# Side-chain preferences of a minibinder against an actinomycete acetyltransferase

A surface that mixes histidines, arginines and an aspartate with a few hydrophobic side chains poses a chemical problem: a binder must cover the nonpolar groups without stranding the polar ones away from water or a partner. The site studied here, a helix and neighboring loops of aminoalkylphosphonic acid N-acetyltransferase from Actinomycetes, was such a surface.

Target sequence: MDTVSPTESESRQASQHSAGSSLRIVDLPAGDPRWPAALAVLQELRPHLTSELLNQVLTRGTPQGLRFTAVVDGEEVLAVAGWRVMDTTSVIRKIYVDDLVTTQAARSRGCGRLLLQHLADLARQWGITRIELDSGVQRHAAHRFYLRERFDIVSHHFGLNLD

Starting minibinder, 78 residues: GDSIFIKALPILKKLVEADQKLDAAGPSPKIKAASIIVQTALEYLIHYIFKNIDKVEDPKLKAELIKVSLIYLSKPKY

The predicted pose of the binder on its target:
């Protein structure tokens, strides 16, 4: 699963954080009226995604712990994170981020950092000490963002198509 | 001491220079493939450097490693 999204400026994020005080982090449960706008943002990362495919993901994933969280500005959805808590043998408990995307028009407003900060805060509340994600090999702008955010490169993600 | 970092600096500089030349060359399948290779190498090297930056004893070397790494890391943001 690819969590890469458009680039945002770290220096612009720092200087404009107070100017972005209207930004709010909200949960996006299934049925939320903001989903059409959130889908448009997710499609920038997942161009294949349709409302029907999204509905399948929400229906099947929500009972398994899949959650979506957004940065909004008034009625606009600027960024979306898809994430879940996972229990694995390699890391007993972690937050795994399936999606992290900021709409191109809102790049450099610090939305990605806000979402990661929010997830880190939730992790601390729950006693979780690890956030993990993977990113497509060609998404170098996202890779640079994760390195600036002090993520470690910890593994290679291998996929096999079973067409 | 600093021997691995002394060797790493010229490699980092060459990779940053290669990345800049590939950016200037414009898009083609061969340029895209080369850019992926170069940027991937930069990401692993910069990760190693940042992970170990506190071990660098020579302050001039430390500053230069950070400065050159930031040339790549400061490219258009996510």
């Amino acid at each position: 699963m690819d969590t890469v999204s458009p680039t945002e400026s770290e220096s612009r994020q720092a200087s404009q954080h107070s100017a972005g005080s209207s930004l709010r982090i909200v949960d996006l449960p299934a049925g939320d009226p903001r989903w059409p706008a959130a889908l448009a943002v997710l499609q920038e990362l997942r161009p294949h995604l349709t409302s029907e495919l999204l509905n399948q993901v929400l229906t099947r994933g929500t009972p398994q712990g899949l959650r979506f969280t957004a940065v909004v500005d008034g009625e606009e959805v600027l960024a979306v994170a898809g994430w879940r808590v996972m229990d694995t043998t390699s890391v007993i408990r972690k937050i795994y981020v399936d999606d992290l995307v900021t709409t191109q028009a809102a790049r450099s407003r610090g939305c990605g950092r806000l979402l990661l900060q929010h997830l880190a805060d939730l992790a601390r509340q729950w006693g979780i000490t690890r956030i993990e994600l993977d990113s497509g090999v060609q998404r170098h702008a996202a890779h640079r963002f994760y390195l600036r955010e002090r993520f470690d490169i910890v593994s290679h993600h291998f996929g096999l198509n079973l067409d | 001491g600093d021997s691995i970092f002394i060797k790493a600096l010229p490699i980092l500089k060459k990779l940053v220079e290669a990345d800049q030349k590939l950016d200037a060359a414009g898009p083609s399948p061969k340029i895209k493939a080369a850019s992926i290779i170069v940027q991937t190498a930069l990401e692993y090297l910069i990760h190693y450097i940042f992970k170990n930056i506190d071990k660098v004893e020579d302050p001039k070397l430390k500053a230069e490693l950070i400065k050159v790494s930031l040339i790549y890391l400061s490219k258009p943001k996510y």

All structures were predicted, and changes in binding were computed from them rather than measured. The binder met the target through helix 2, helix 3 and its C-terminal loop. Each mutant was made from, and compared with, the best design so far, called the template.

## The C-terminal loop and helix 2

Y78→N, at the binder's last residue, left predicted binding about the same. The tyrosine had hydrogen-bonded to the backbone of target L100 and rested against L100, A141, A142 and F145. Asparagine held no lasting contact, although binder K77 now touched target R107. The tyrosine's contacts therefore appeared dispensable or readily offset.

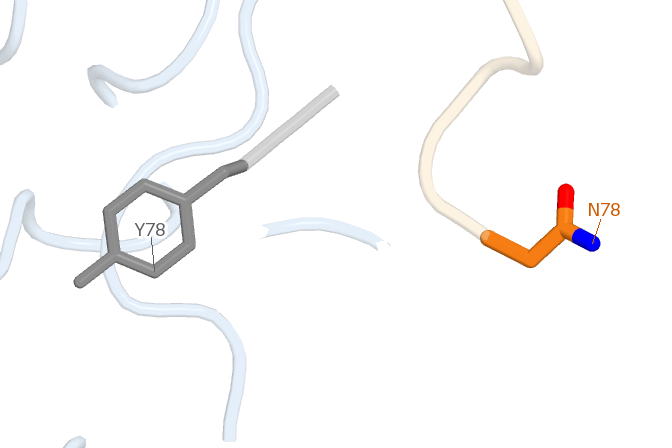
Y78→N is shown with the old binder laid onto the new pose, the old side chain gray and the new one orange; target residues, blue in close-ups, are too distant to appear. The close-ups each come from a single predicted structure, whose polar contacts are dashed; the text goes by what most predictions agree on, which may be fewer bonds.

H47→D, in helix 2, was predicted to weaken binding. Histidine had lain against target L147, D152 and I153, hydrogen-bonding to D152 and the I153 backbone. The mutant could not be placed reliably, so repulsion between the new carboxylate and target D152 remained only a plausible explanation.

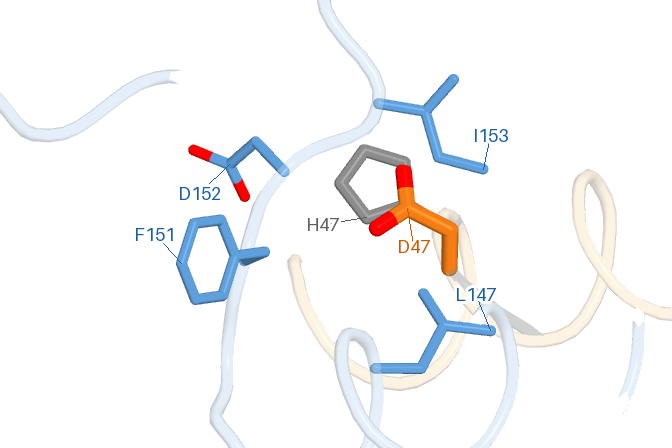
H47→D is shown with the mutant laid onto the template's pose, beside target L147, F151, D152 and I153.

With I36→F, earlier in helix 2, predicted binding was stronger. Isoleucine had only grazed target H140, whereas phenylalanine lay against V137, Q138 and H140. The larger, flat ring probably covered surface that the shorter side chain could not reach. This mutant became the template.

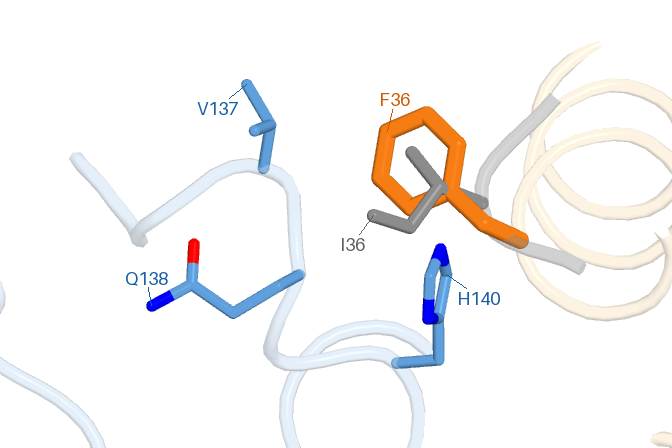
I36→F is shown with target V137, Q138 and H140.

## Helix 3 and the far end of helix 2

L73→V, in helix 3, made little difference to predicted binding. Valine gave up leucine's contact with target R144 but still touched L147 and R148. The hydrogen bond to R148 also survived, as might be expected of a bond made by the binder's backbone.

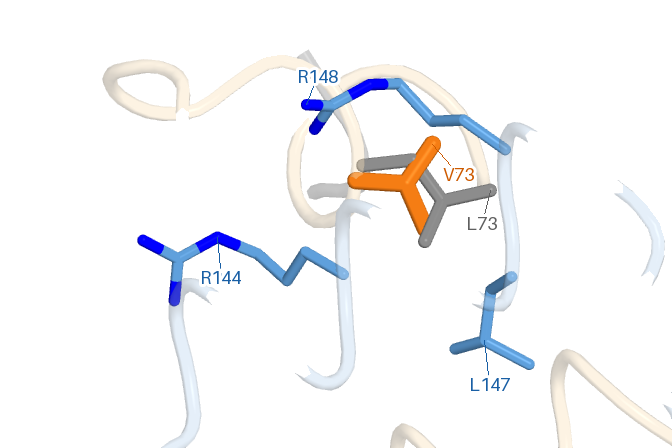
L73→V is shown with target R144, L147 and R148.

Predicted binding was weaker for K51→N, in helix 2. Lysine had leaned on target D152 and formed a salt bridge with it, while asparagine offered only a hydrogen bond. A long, positive side chain apparently suited this acidic residue better than a short, neutral one.

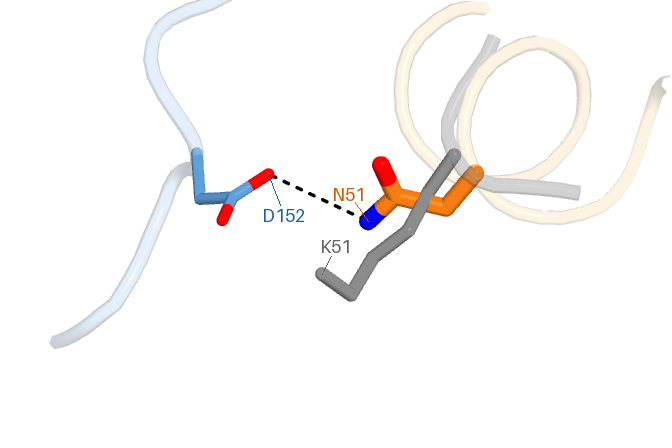
K51→N is shown with target D152.

## Around the target's arginines

K77→D, in the C-terminal loop, was predicted to strengthen binding greatly. Lysine had merely brushed target S9, E10 and A141, whereas aspartate formed a salt bridge with target R148. Reversing the charge probably made the loop a better match for a target helix carrying both R144 and R148. The mutation joined F36 in the template.

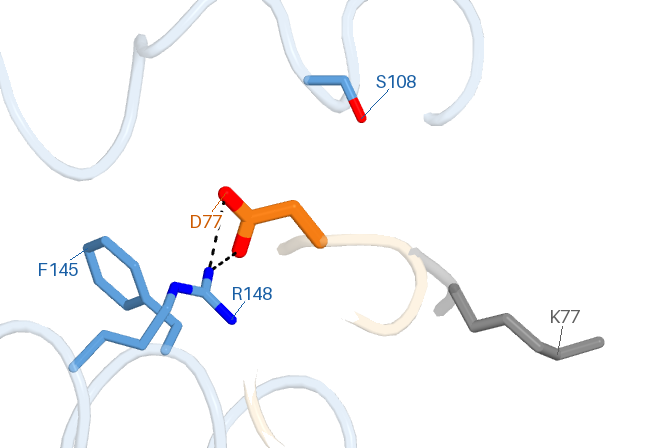
K77→D is shown with the old binder laid onto the new pose, near target S108, F145 and R148.

After L73→I, predicted binding was essentially unchanged. Isoleucine reproduced leucine's contacts with target R144, L147 and R148, along with the backbone hydrogen bond to R148. Where this hydrophobic side chain branched seemed to matter little.

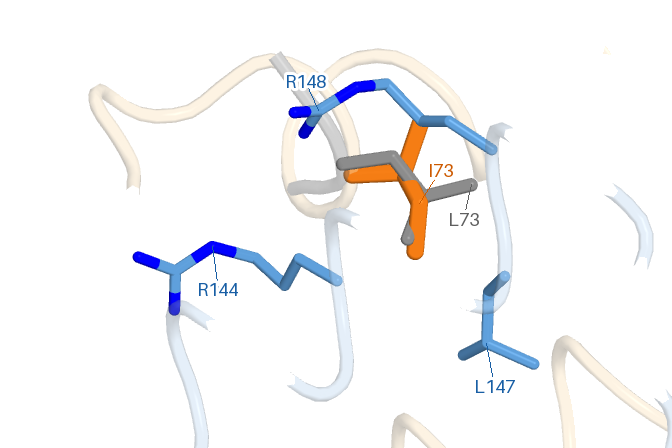
L73→I is shown with target R144, L147 and R148.

## The middle of helix 2

The H47→K mutant had weaker predicted binding. Lysine formed a salt bridge with target D152 and kept both the contact with I153 and the hydrogen bond to its backbone, while binder Y78 gained a contact with target A141. However, histidine's close fit against target L147 and D152 was lost. The new charge pair may not have repaid that loss and the cost of confining a flexible, charged side chain.

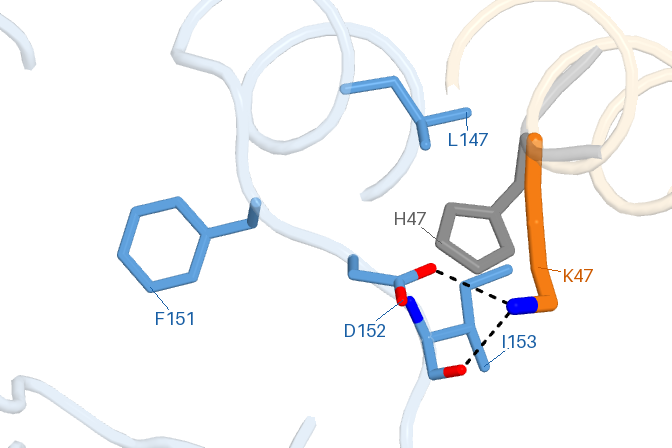
H47→K is shown with target L147, F151, D152 and I153.

E43→N, one helical turn away, had no clear effect on predicted binding. Like glutamate, asparagine touched target H143 and hydrogen-bonded to it, and it also reached L147. Binder Y72 lost its hydrogen bond to target R144. A neutral polar group thus seemed able to stand in for the negative charge.

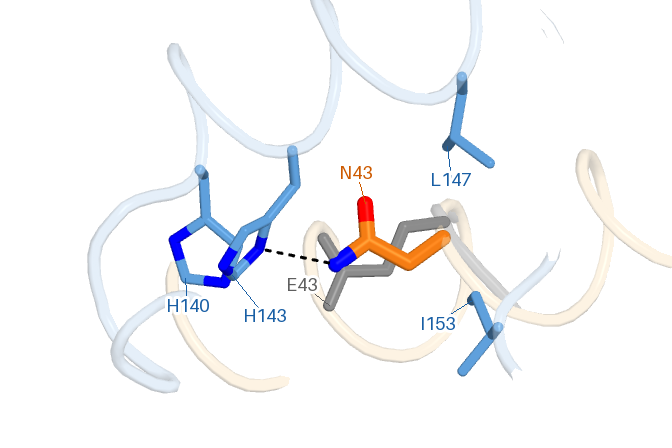
E43→N is shown with target H140, H143, L147 and I153.

## The C-terminal loop

Y78→N, now made on the template carrying F36 and D77, again left predicted binding about level. Tyrosine's hydrogen bonds to the backbone of target L100 and V101, and its contacts with L100, A142 and F145, gave way to glancing contacts with Q104 and R107. Binder Y72 also lost its hydrogen bond to target R144, and binder D77 its salt bridge with target R148. The contacts did not explain why these losses were tolerated, which cautioned against crediting that bridge alone for the benefit of D77.

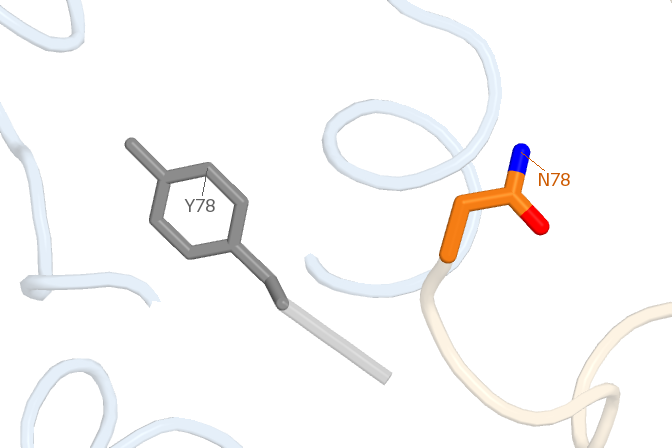
Y78→N is shown with the old binder laid onto the new pose and no target residue near enough to draw.

D77→H was predicted to weaken binding. Histidine lay against target F145 and R148 but did not replace the salt bridge. Elsewhere, binder E43 gained a hydrogen bond to target H140 as binder T40 lost one, and the backbones of binder Y78 and target A141 formed another. These rearrangements apparently did not make up for the missing negative charge.

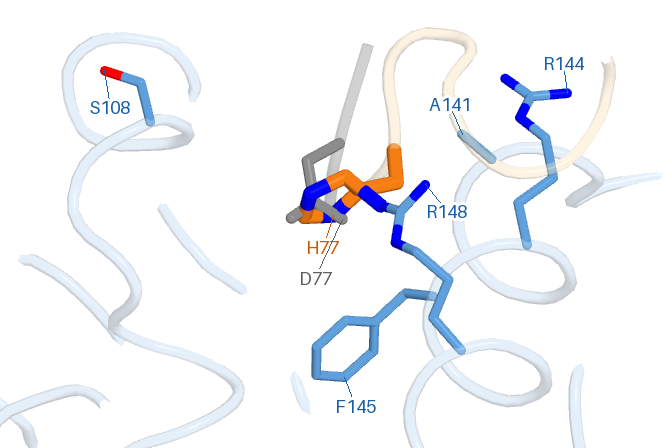
D77→H is shown with target S108, A141, R144, F145 and R148.

For D77→Y, predicted binding was also weaker. Tyrosine likewise traded the salt bridge for contact with target F145 and R148, and the backbone of binder L73 lost its hydrogen bond to R148. Since lysine, histidine and tyrosine all fared worse than aspartate, negative charge seemed to count for more here than surface coverage.

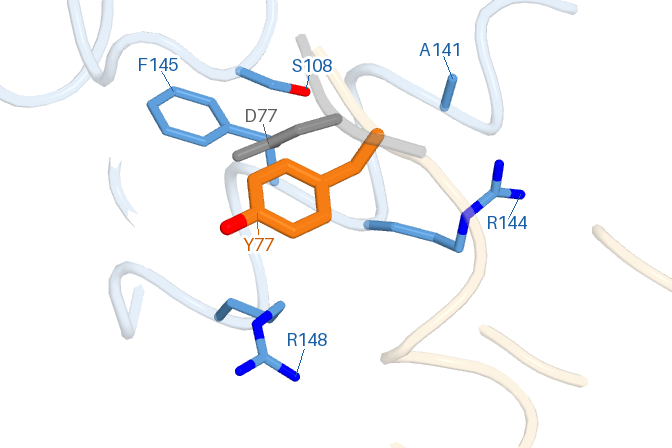
D77→Y is shown with target S108, A141, R144, F145 and R148.

## Helices 2 and 3 along the target helix and adjoining loops

E43→Y made predicted binding much weaker. The ring touched target H143, L147 and I153 but lacked glutamate's hydrogen bond to H143. Hydrogen bonds from binder T40 to target H140 and from binder Y72 to target R144 disappeared too. The bulky ring probably disturbed the polar contacts around it.

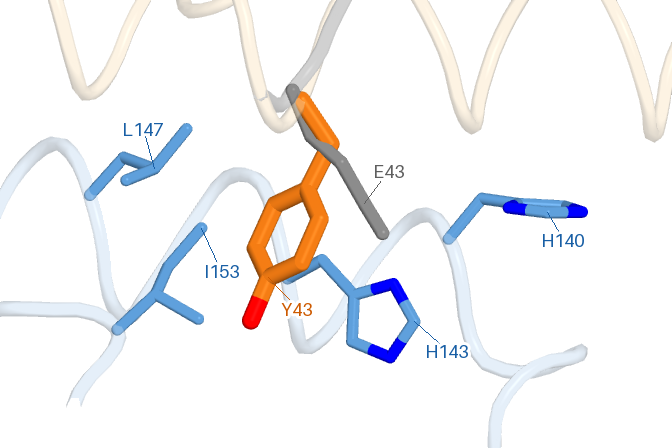
E43→Y is shown with target H140, H143, L147 and I153.

Predicted binding held steady with L73→F. Phenylalanine no longer touched target R144 but retained the contacts with L147 and R148 and the backbone hydrogen bond. Neighboring binder Y72 gained contact with target L147 and lost its hydrogen bond to R144. Position 73 therefore accepted hydrophobic side chains of quite different sizes, with no evident reward for bulk.

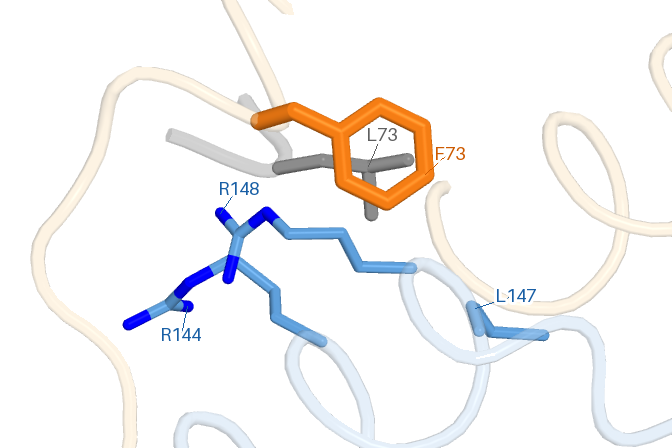
L73→F is shown with target R144, L147 and R148.

Q39→R, in helix 2, was predicted to weaken binding. Glutamine had rested on target H140 and hydrogen-bonded to R144, and arginine kept only the H140 contact. Binder Y72 also lost its bond to target R144, and binder Y78 its contact with target F145. An arginine side chain cannot accept a hydrogen bond from another arginine, and their like charges may have added a penalty.

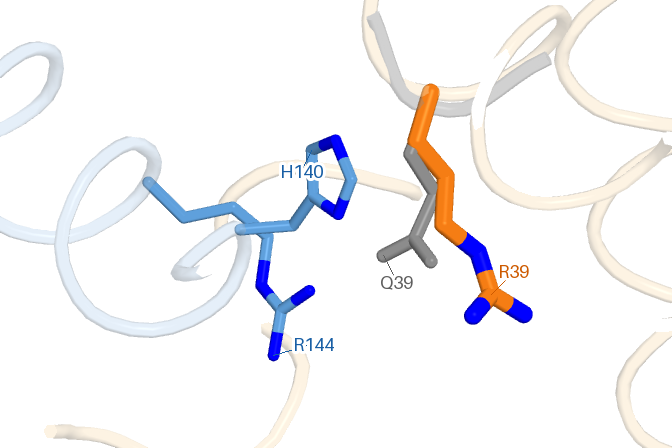
Q39→R is shown with target H140 and R144.

With E43→R, predicted binding was weaker. Arginine preserved the hydrogen bond to target H143, added one to the V137 backbone and reached I153. As with tyrosine, however, binder T40 and Y72 lost their bonds to target H140 and R144, respectively. Excess size could account for both results, and the surviving H143 bond might explain why arginine cost less.

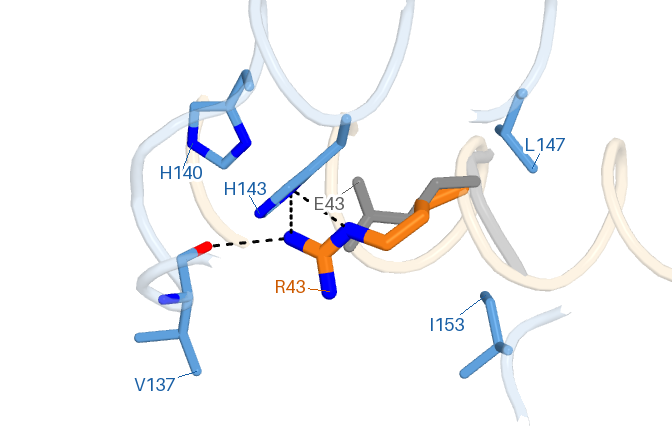
E43→R is shown with target V137, H140, H143, L147 and I153.

Q39→H gave weaker predicted binding. Histidine stayed against target H140 and hydrogen-bonded to it, but target R144 lost its bonds to both binder position 39 and binder Y72. Because the Y72 bond had vanished in other mutants at no evident cost, the loss of glutamine's own bond to R144 was the likelier cause for both mutations at this position.

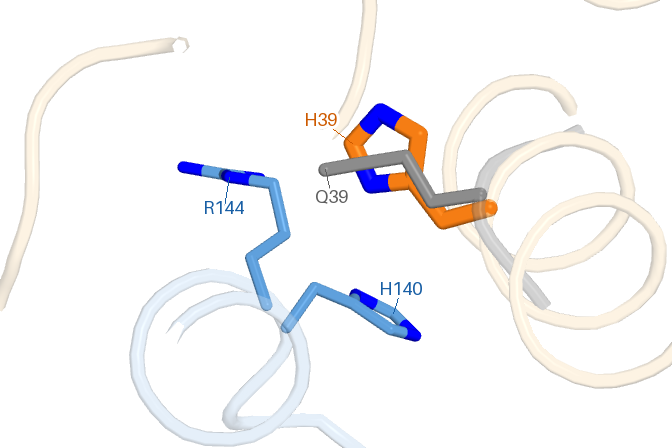
Q39→H is shown with target H140 and R144.

H47→S was predicted to strengthen binding. Serine kept the contact with target I153 and the hydrogen bond to its backbone, while giving up L147 and D152. Binder K51 also lost its salt bridge with target D152, and binder Y78 its contact with target F145, so the contacts alone did not explain the gain. A small, neutral hydroxyl may have satisfied the target backbone with less crowding than histidine and without the charge of aspartate or lysine. The mutation was carried forward.

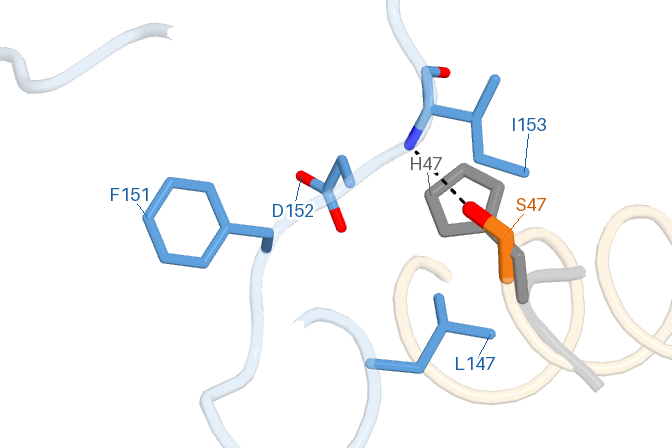
H47→S is shown with target L147, F151, D152 and I153.

## The interface as a whole

The best design was I36→F/H47→S/K77→D. Its predicted binding was much stronger than that of the starting design, and its interface was modelled with confidence.

Final sequence: GDSIFIKALPILKKLVEADQKLDAAGPSPKIKAASFIVQTALEYLISYIFKNIDKVEDPKLKAELIKVSLIYLSKPDY

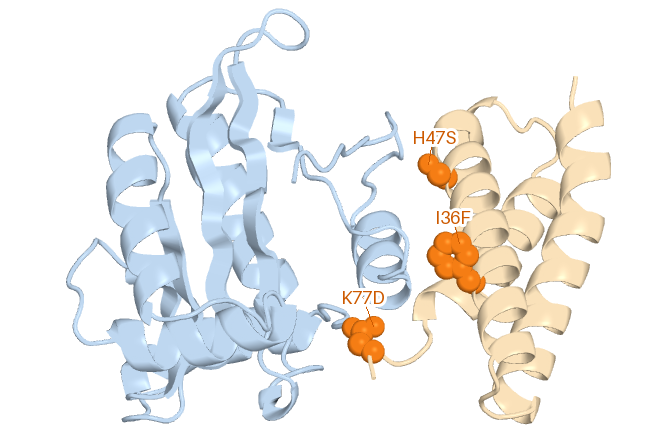
The final complex is shown with the target pale blue, the binder pale orange and the side chains that differ from the start as orange spheres.

In this model, binder D77 hydrogen-bonded to the backbone of target M1 and touched M1 and A141, rather than pairing with R148. The preference for aspartate was thus better supported than any particular partner for it.

Along binder helix 2, which carried much of the interface, the predictions favored an aromatic ring at 36 against target V137, Q138 and H140, and glutamine at 39 to bond with target R144. They also favored a modestly sized polar residue at 43, either glutamate or asparagine, for target H143, serine at 47 for the target I153 backbone, and lysine over asparagine at 51 beside target D152. Beyond that helix, they preferred aspartate at 77, accepted every hydrophobic residue tried at 73, and did not distinguish tyrosine from asparagine at 78. Binder Y44, F50, Y72, K75 and P76 also made contacts but were not varied.

The predictions disfavored arginine or histidine at binder position 39, bulky residues at 43, especially tyrosine, a charge of either sign at 47, and a positive or aromatic side chain at 77.